Side-chain preferences of a minibinder against an EthD family reductase

The starting design is a helical minibinder of 93 residues that lays its first helix across a bacterial EthD family reductase, with support from its fourth helix.

Target sequence: MIRLSVLYPATEGARFDKDYYMANHIPLCREKLGDALRGVSVAFGVSGAAPGSPAPYVCIAHLDFDSVESFQQAFMGAAPALGADLKNYSDIQAVVQVSEVA

Starting binder sequence: SNEEEEEKEILKRLLIQFMLFVYQFFQEFFMSDDPEKVIEEFFRTTEEFFKALGLDYDTFLSKVPEKDEPYTAEESAEISQIAFELMNKKVNQ

Structure prediction before any mutation:
């Protein structure tokens, strides 16, 4: 299983529209990626580890695919639209990582 | 051989990296105060991917329409797909 992780760093003054993200962006992911998208999880930051510390990320999303091949076939066609939607919910440039799920 | 398997893994990783780069380019294009500079960086970075994959960058450029005005986001998506198709052929064939 291949996981695309999209992490939105918490920065002072940064904006993240959770309602748009869940109501519009996540459905857009499902639409553009189709059946290749096997799982989606979204988590909003609550806290960091130290007393009083904020969460290092305001949002962490995971998008799961059966294989590298499935990811490659689905993601390239979707990448422009999914990247372009950022302006509608945030001013945070995401940190992205592809991982193999153990 | 280990060298042959290592080369295949390097090529596969480069293709993944290019797709992530395209995703982040489209995030940056619409947030930037200077979108023309973001487009220039797109082409510069795409050339680096072609070099790393051992592909001819001029072959890619010959498929891109020349114009005096900056490329639109829609045109940039088509251009990125052209680049991806050339890279994907190398990596998976």
């Amino acid at each position: 299983m291949i996981r695309l992780s999209v992490l939105y760093p918490a920065t002072e003054g940064a904006r993240f529209d959770k309602d748009y993200y869940m109501a519009n962006h996540i459905p857009l992911c499902r639409e553009k990626l189709g059946d290749a998208l096997r799982g989606v999880s979204v988590a909003f930051g609550v806290s960091g580890a130290a007393p009083g510390s904020p969460a290092p990320y305001v949002c962490i999303a995971h998008l799961d695919f059966d294989s590298v091949e499935s990811f490659q076939q689905a993601f390239m066609g979707a990448a422009p639209a999914l990247g372009a939607d950022l302006k509608n919910y945030s001013d945070i440039q995401a940190v992205v990582q592809v991982s193999e799920v153990a | 051989s280990n060298e042959e398997e290592e080369e295949k893994e390097i090529l596969k990783r480069l293709l993944i990296q290019f797709m992530l780069f395209v995703y982040q380019f489209f995030q940056e294009f619409f947030m930037s105060d200077d979108p023309e500079k973001v487009i220039e960086e797109f082409f510069r970075t795409t050339e680096e991917f072609f070099k790393a994959l051992g592909l001819d960058y001029d072959t890619f450029l010959s498929k891109v329409p020349e114009k005096d005005e900056p490329y639109t986001a829609e045109e940039s998506a088509e251009i990125s797909q052209i680049a991806f198709e050339l890279m994907n052929k190398k990596v998976n064939q």

Along the binder's first helix, I16 and L20 rest on the target's strand residues, V98 in both cases and V96 for L20. Binder M19, V22, Y23 and F26 follow a largely nonpolar helical surface from target F71 to G83, while binder Q24 hydrogen-bonds to the backbone of target A94. Farther on, binder Q27, F30 and M31 cover the region around target A84, L86 and K87. From the fourth helix, binder A77 meets target P80 and binder F84 meets target M76. All structures and changes in binding described here are computed, not measured.

Each round alters the incumbent, the best design so far. The first makes the substitution A77->L, and predicted engagement of the target wanes. Leucine touches target P80 just as alanine does and finds no new partner, so its extra bulk may simply be hard to accommodate.

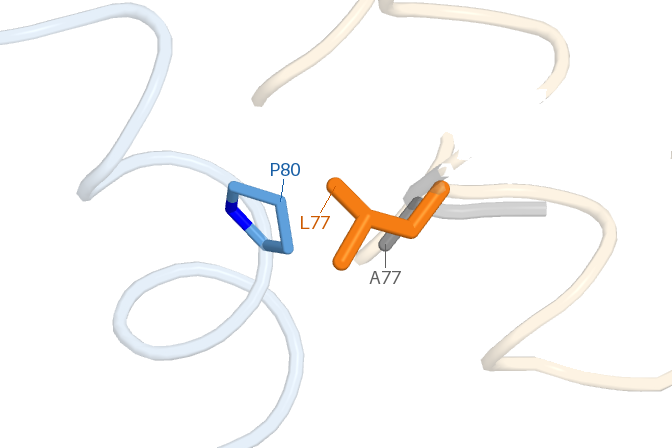
Binder substitution A77->L beside target P80, with the old side chain in gray, the new one in orange and the target in blue. The close-ups each come from a single predicted structure, whose polar contacts are dashed; the discussion ignores those that don't recur across predictions.

When M19->K and M31->I enter the binder together, predicted affinity falls sharply. Lysine keeps methionine's contacts with target Q72 and M76 but loses F71 and F75, and binder V22 leaves target M76. Isoleucine retains target L86 and D91 and adds K87. A charge placed against an aromatic patch is the likelier cost, although the substitutions are not separated.

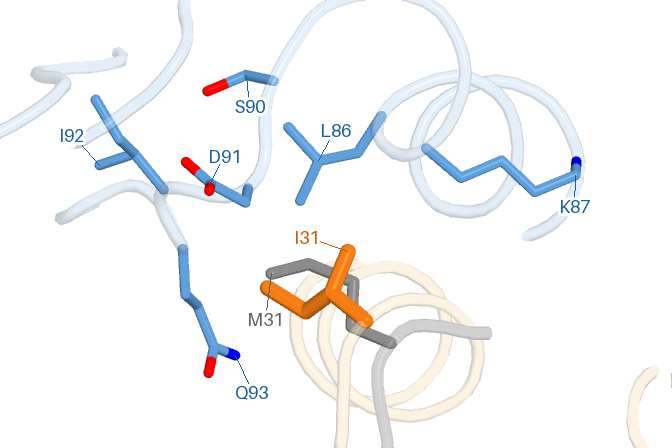
Binder substitution M31->I with target L86, K87 and the stretch from S90 to Q93.

In the variant carrying L20->V and F84->A, the modelled interaction is greatly weakened. The original side chains reach target V96 and V98 from the first helix and target M76 from the fourth. The variant cannot be placed reliably on the target, so its contacts are unknown, but shortening both may remove too much nonpolar support.

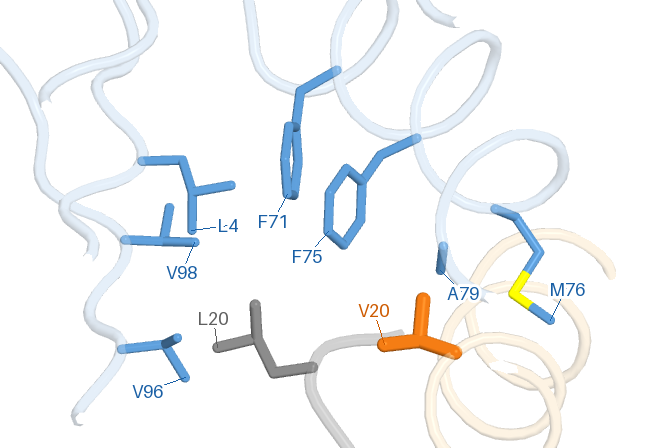
Binder substitution L20->V, overlaid on the incumbent's pose, near target L4, F71, F75, V96 and V98.

The pairing of F26->R with F30->M is predicted to be strongly affinity-lowering. Arginine stays against target P80 and G83 and adds a hydrogen bond to the P80 backbone, while methionine keeps target A84 and K87. However, binder M19 and V22 lose target M76, and binder A77 loses target P80. The added polar bond apparently cannot offset this looser packing.

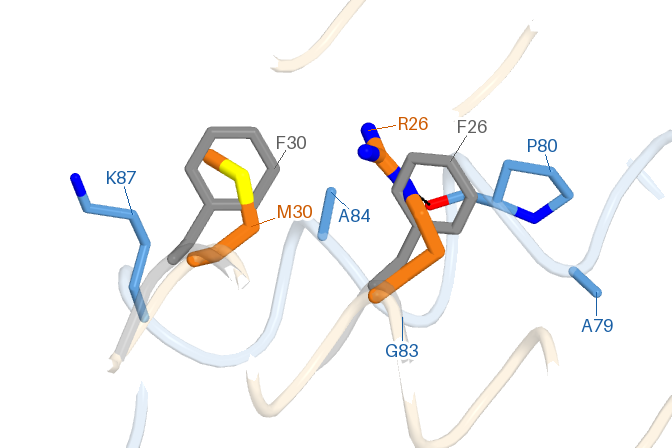
Binder substitutions F26->R and F30->M along target A79, P80, G83, A84 and K87.

With F30->N, computed engagement of the target persists essentially unchanged. Asparagine meets target A84 and K87 as phenylalanine does, which suggests that the aromatic ring contributes little here.

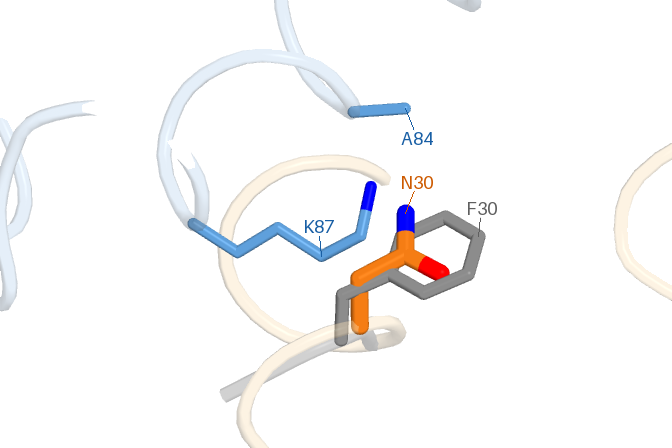
Binder substitution F30->N next to target A84 and K87.

When L20->A is put into the binder, expected affinity drops steeply. Alanine only grazes target V96 and V98, which leucine covers. Binder Q24 also loses its hydrogen bond to target A94, though binder Q27 forms one instead. This single substitution shows that position 20 matters, probably because its side chain must be long enough to reach the strand.

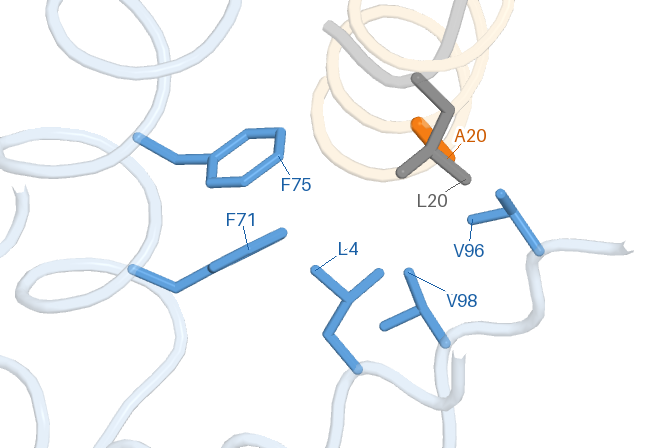
Binder substitution L20->A among target L4, F71, F75, V96 and V98.

In the F30->L variant, the predicted interaction is preserved. Leucine keeps the contacts with target A84 and K87, and a new hydrogen bond from binder Q27 to the backbone of target A94 brings no evident advantage. The starting design remains the incumbent.

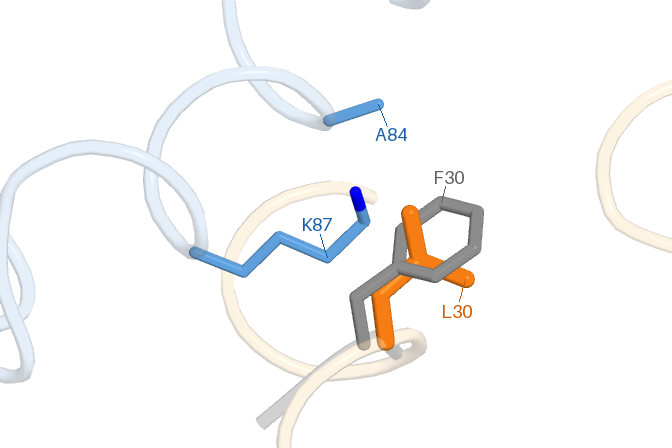
Binder substitution F30->L next to target A84 and K87.

Variant M31->Q is computed to be affinity-preserving. Glutamine gives up methionine's contacts with target L86 and D91, leaning instead on K87 and hydrogen-bonding to the backbone of S90. This site at the edge of a target loop seems to accept either chemistry, and the substitution is not retained.

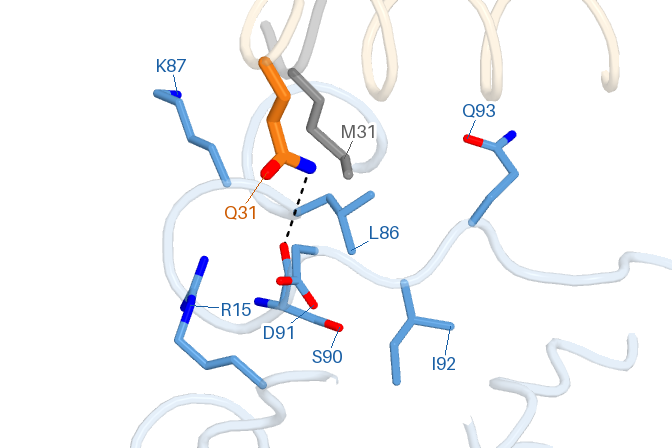
Binder substitution M31->Q with nearby target residues, including L86, K87, S90 and D91.

With F30->A, predicted engagement of the target intensifies. Alanine keeps target A84 but releases K87, which binder M31 now contacts. Since asparagine and leucine both touch K87 and only match phenylalanine, the benefit plausibly comes from a side chain small enough to let its neighbour settle against the target. This variant becomes the incumbent.

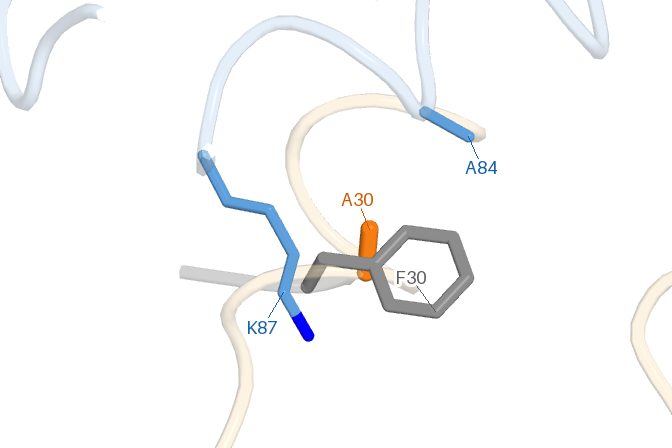
Binder substitution F30->A next to target A84 and K87.

When K12->Q is added, modelled affinity holds. Lysine, early in the first helix, only brushes target Q72, whereas glutamine rests against target V68. That contact is apparently worth little by itself, and the incumbent stands.

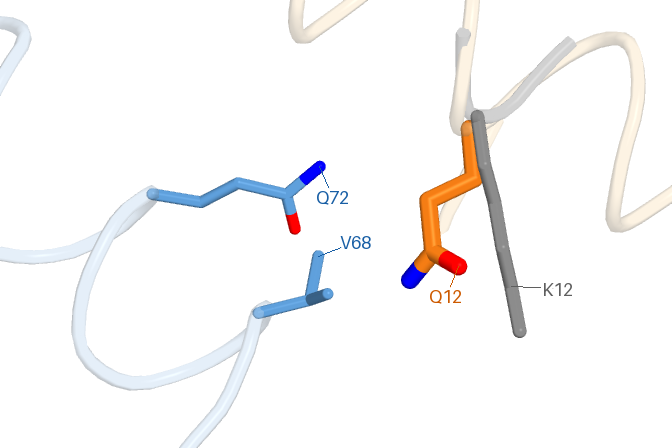
Binder substitution K12->Q near target V68 and Q72.

In the variant combining K12->Q with M19->V, the predicted interaction is strengthened. Valine keeps target F71, Q72 and M76 and reaches F75, which methionine misses in the incumbent. Binder Q12 meets target V68 and hydrogen-bonds through its backbone to target Q72, on which binder L15, I16 and F84 also close in. Binder L20 loses target V98, and binder Y23 loses target V96. The compact valine may let the helices approach more closely. Because K12->Q alone is neutral, the gain appears to need M19->V, though the two may cooperate, and both are carried forward.

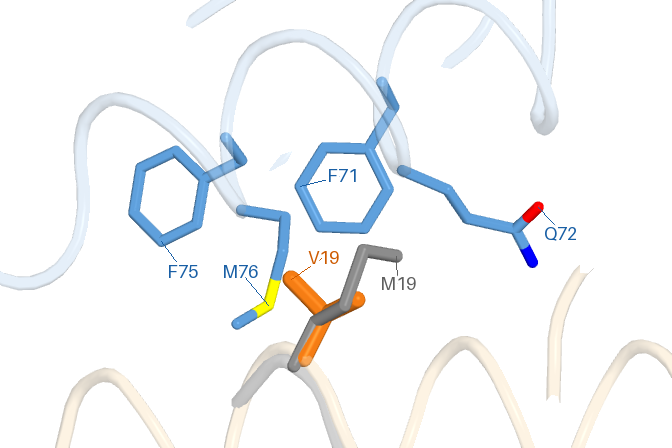
Binder substitution M19->V against target F71, Q72, F75 and M76.

Variant M87->L is predicted to leave affinity much as it is. Neither side chain at this fourth-helix position makes lasting contact with the target, and a new contact between binder F26 and target A79 is not enough to displace the incumbent.

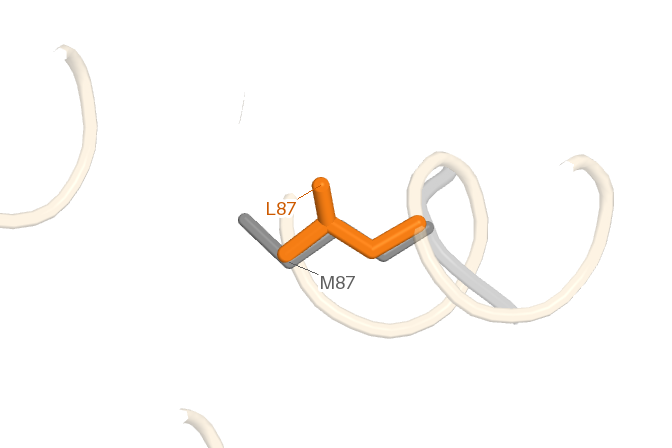
Binder substitution M87->L, with no target residue near enough to draw.

With V22->A and F26->M together, computed engagement declines. Alanine still touches target M76, and methionine still lies over target P80 and G83, so the contacts alone do not explain the loss. A smaller side chain and the removal of a flat ring may cover the same surface less fully, but neither can be singled out.

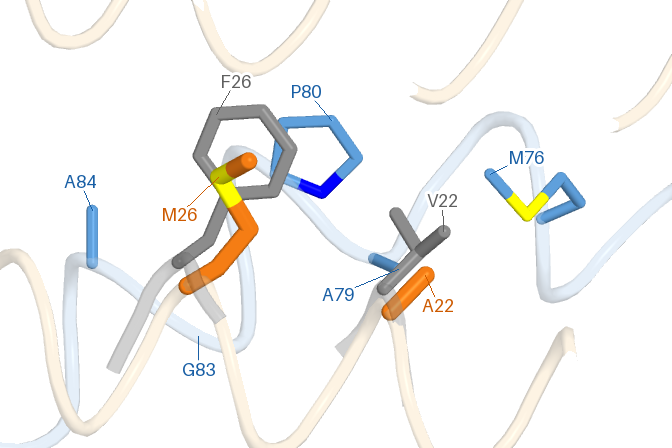
Binder substitutions V22->A and F26->M along target M76, A79, P80, G83 and A84.

When I16->H is introduced, predicted affinity falls. Histidine keeps target Q72 and V98 but exchanges V68 for F71. Although binder L20, Y23 and Q24 regain contacts around the target strand, a polar ring probably suits this valine-flanked site less well than isoleucine does.

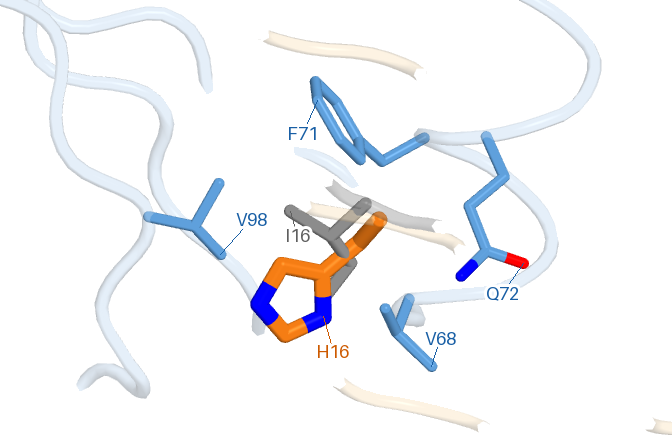
Binder substitution I16->H among target V68, F71, Q72 and V98.

In the variant with V19->Y and F26->L, the modelled interaction is much weaker. Tyrosine loses target F71, while leucine retains target P80 and G83. Despite some gains nearby, binder I16, V22 and A30 part from target V68, M76 and A84, respectively. The large tyrosine may wedge the helices apart, although the change at position 26 could contribute.

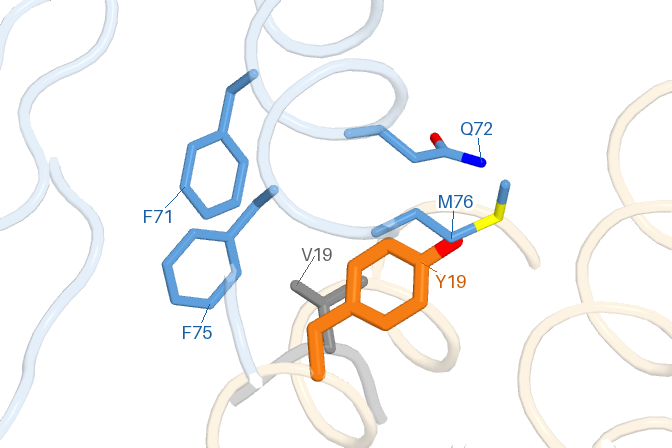
Binder substitution V19->Y against target F71, Q72, F75 and M76.

Variant S76->L is expected to be affinity-preserving. Neither serine nor leucine at this position on the binder's fourth helix engages the target consistently, so the added nonpolar surface has no partner there and is not kept.

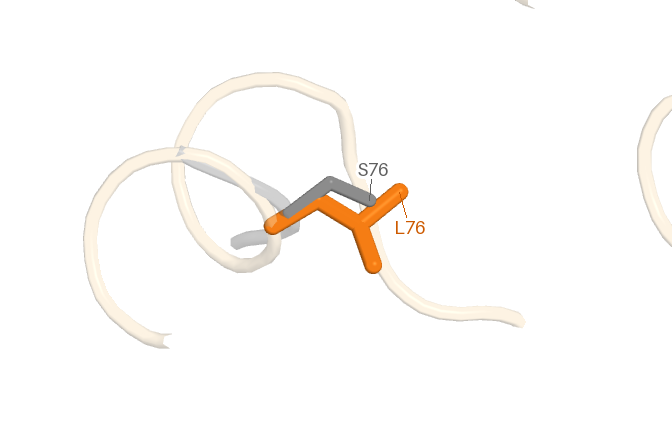
Binder substitution S76->L, with no target residue within drawing distance.

With F84->L, predicted engagement of the target diminishes. Phenylalanine spans target Q72, Q73 and M76, whereas leucine reaches only M76. Binder V19 also loses target F71 and Q72, and a new hydrogen bond from binder Q12 to target E69 does not compensate. The ring may both cover the target helix and steady the binder's first helix against it.

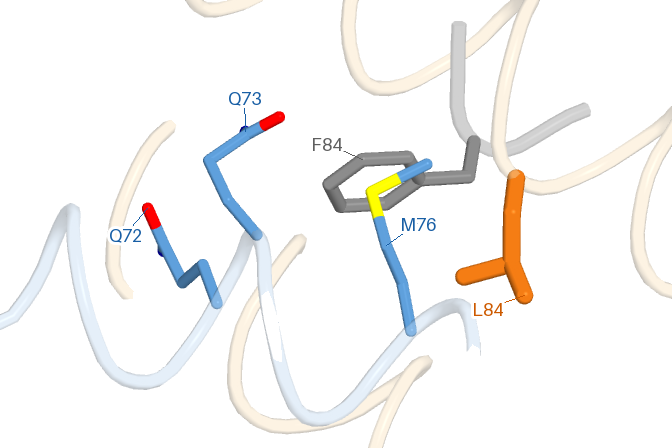
Binder substitution F84->L beside target Q72, Q73 and M76.

When L20->M and Q24->Y are introduced together, computed affinity holds about level. Methionine keeps target V96 and extends to L4. Tyrosine lies against target Q93 and V96 and hydrogen-bonds to the A94 backbone, where the incumbent's glutamine only skims V96. Binder V19 loses target F71, which may cancel these gains, and the incumbent is kept.

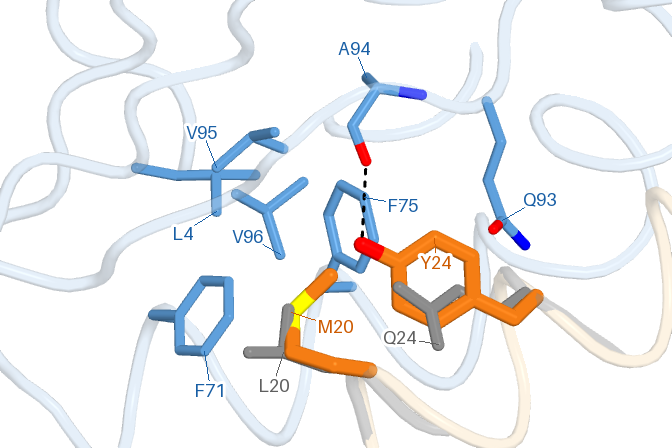
Binder substitutions L20->M and Q24->Y with nearby target residues, including L4, Q93, A94 and V96.

The best design overall carries K12->Q, M19->V and F30->A. It is predicted to bind better than the starting design, and its interface is modelled with confidence.

Final binder sequence: SNEEEEEKEILQRLLIQFVLFVYQFFQEFAMSDDPEKVIEEFFRTTEEFFKALGLDYDTFLSKVPEKDEPYTAEESAEISQIAFELMNKKVNQ

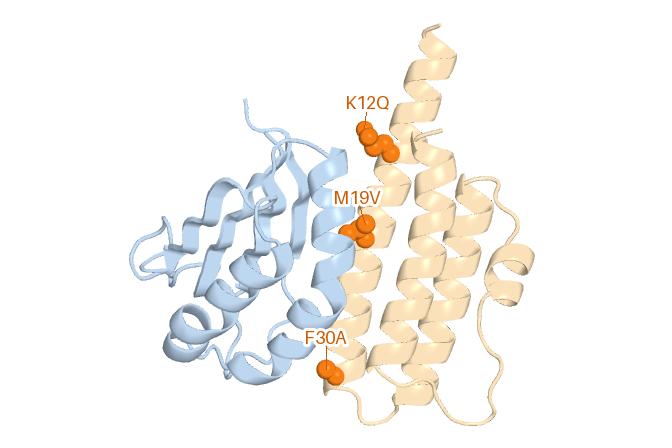
The final complex, with the target in pale blue, the binder in pale orange and the substituted side chains Q12, V19 and A30 as orange spheres.

For this target, the predictions favor a closely fitting, mostly nonpolar helix. Its core is binder I16 between target V68 and V98, a compact valine at binder position 19 against target F71, F75 and M76, and a side chain at position 20 long enough to reach target V96, either leucine or, alongside tyrosine at 24, methionine. Binder V22 and F26 are best retained, though they are changed only in paired substitutions, and binder Y23 and Q27 line the interface without being tested. On the fourth helix, the predictions prefer phenylalanine at 84 and alanine at 77 to leucine at either.

At the margins, they favor alanine at binder position 30, tolerate glutamine at 12 and 31, and gain nothing from leucine at 76 or 87, away from the interface. They argue against shortening position 20, against histidine at 16 and, on the evidence of paired substitutions, against charge or great bulk at 19. Extra contacts and hydrogen bonds do not by themselves raise predicted affinity, which seems to depend more on each side chain being the right size for its place.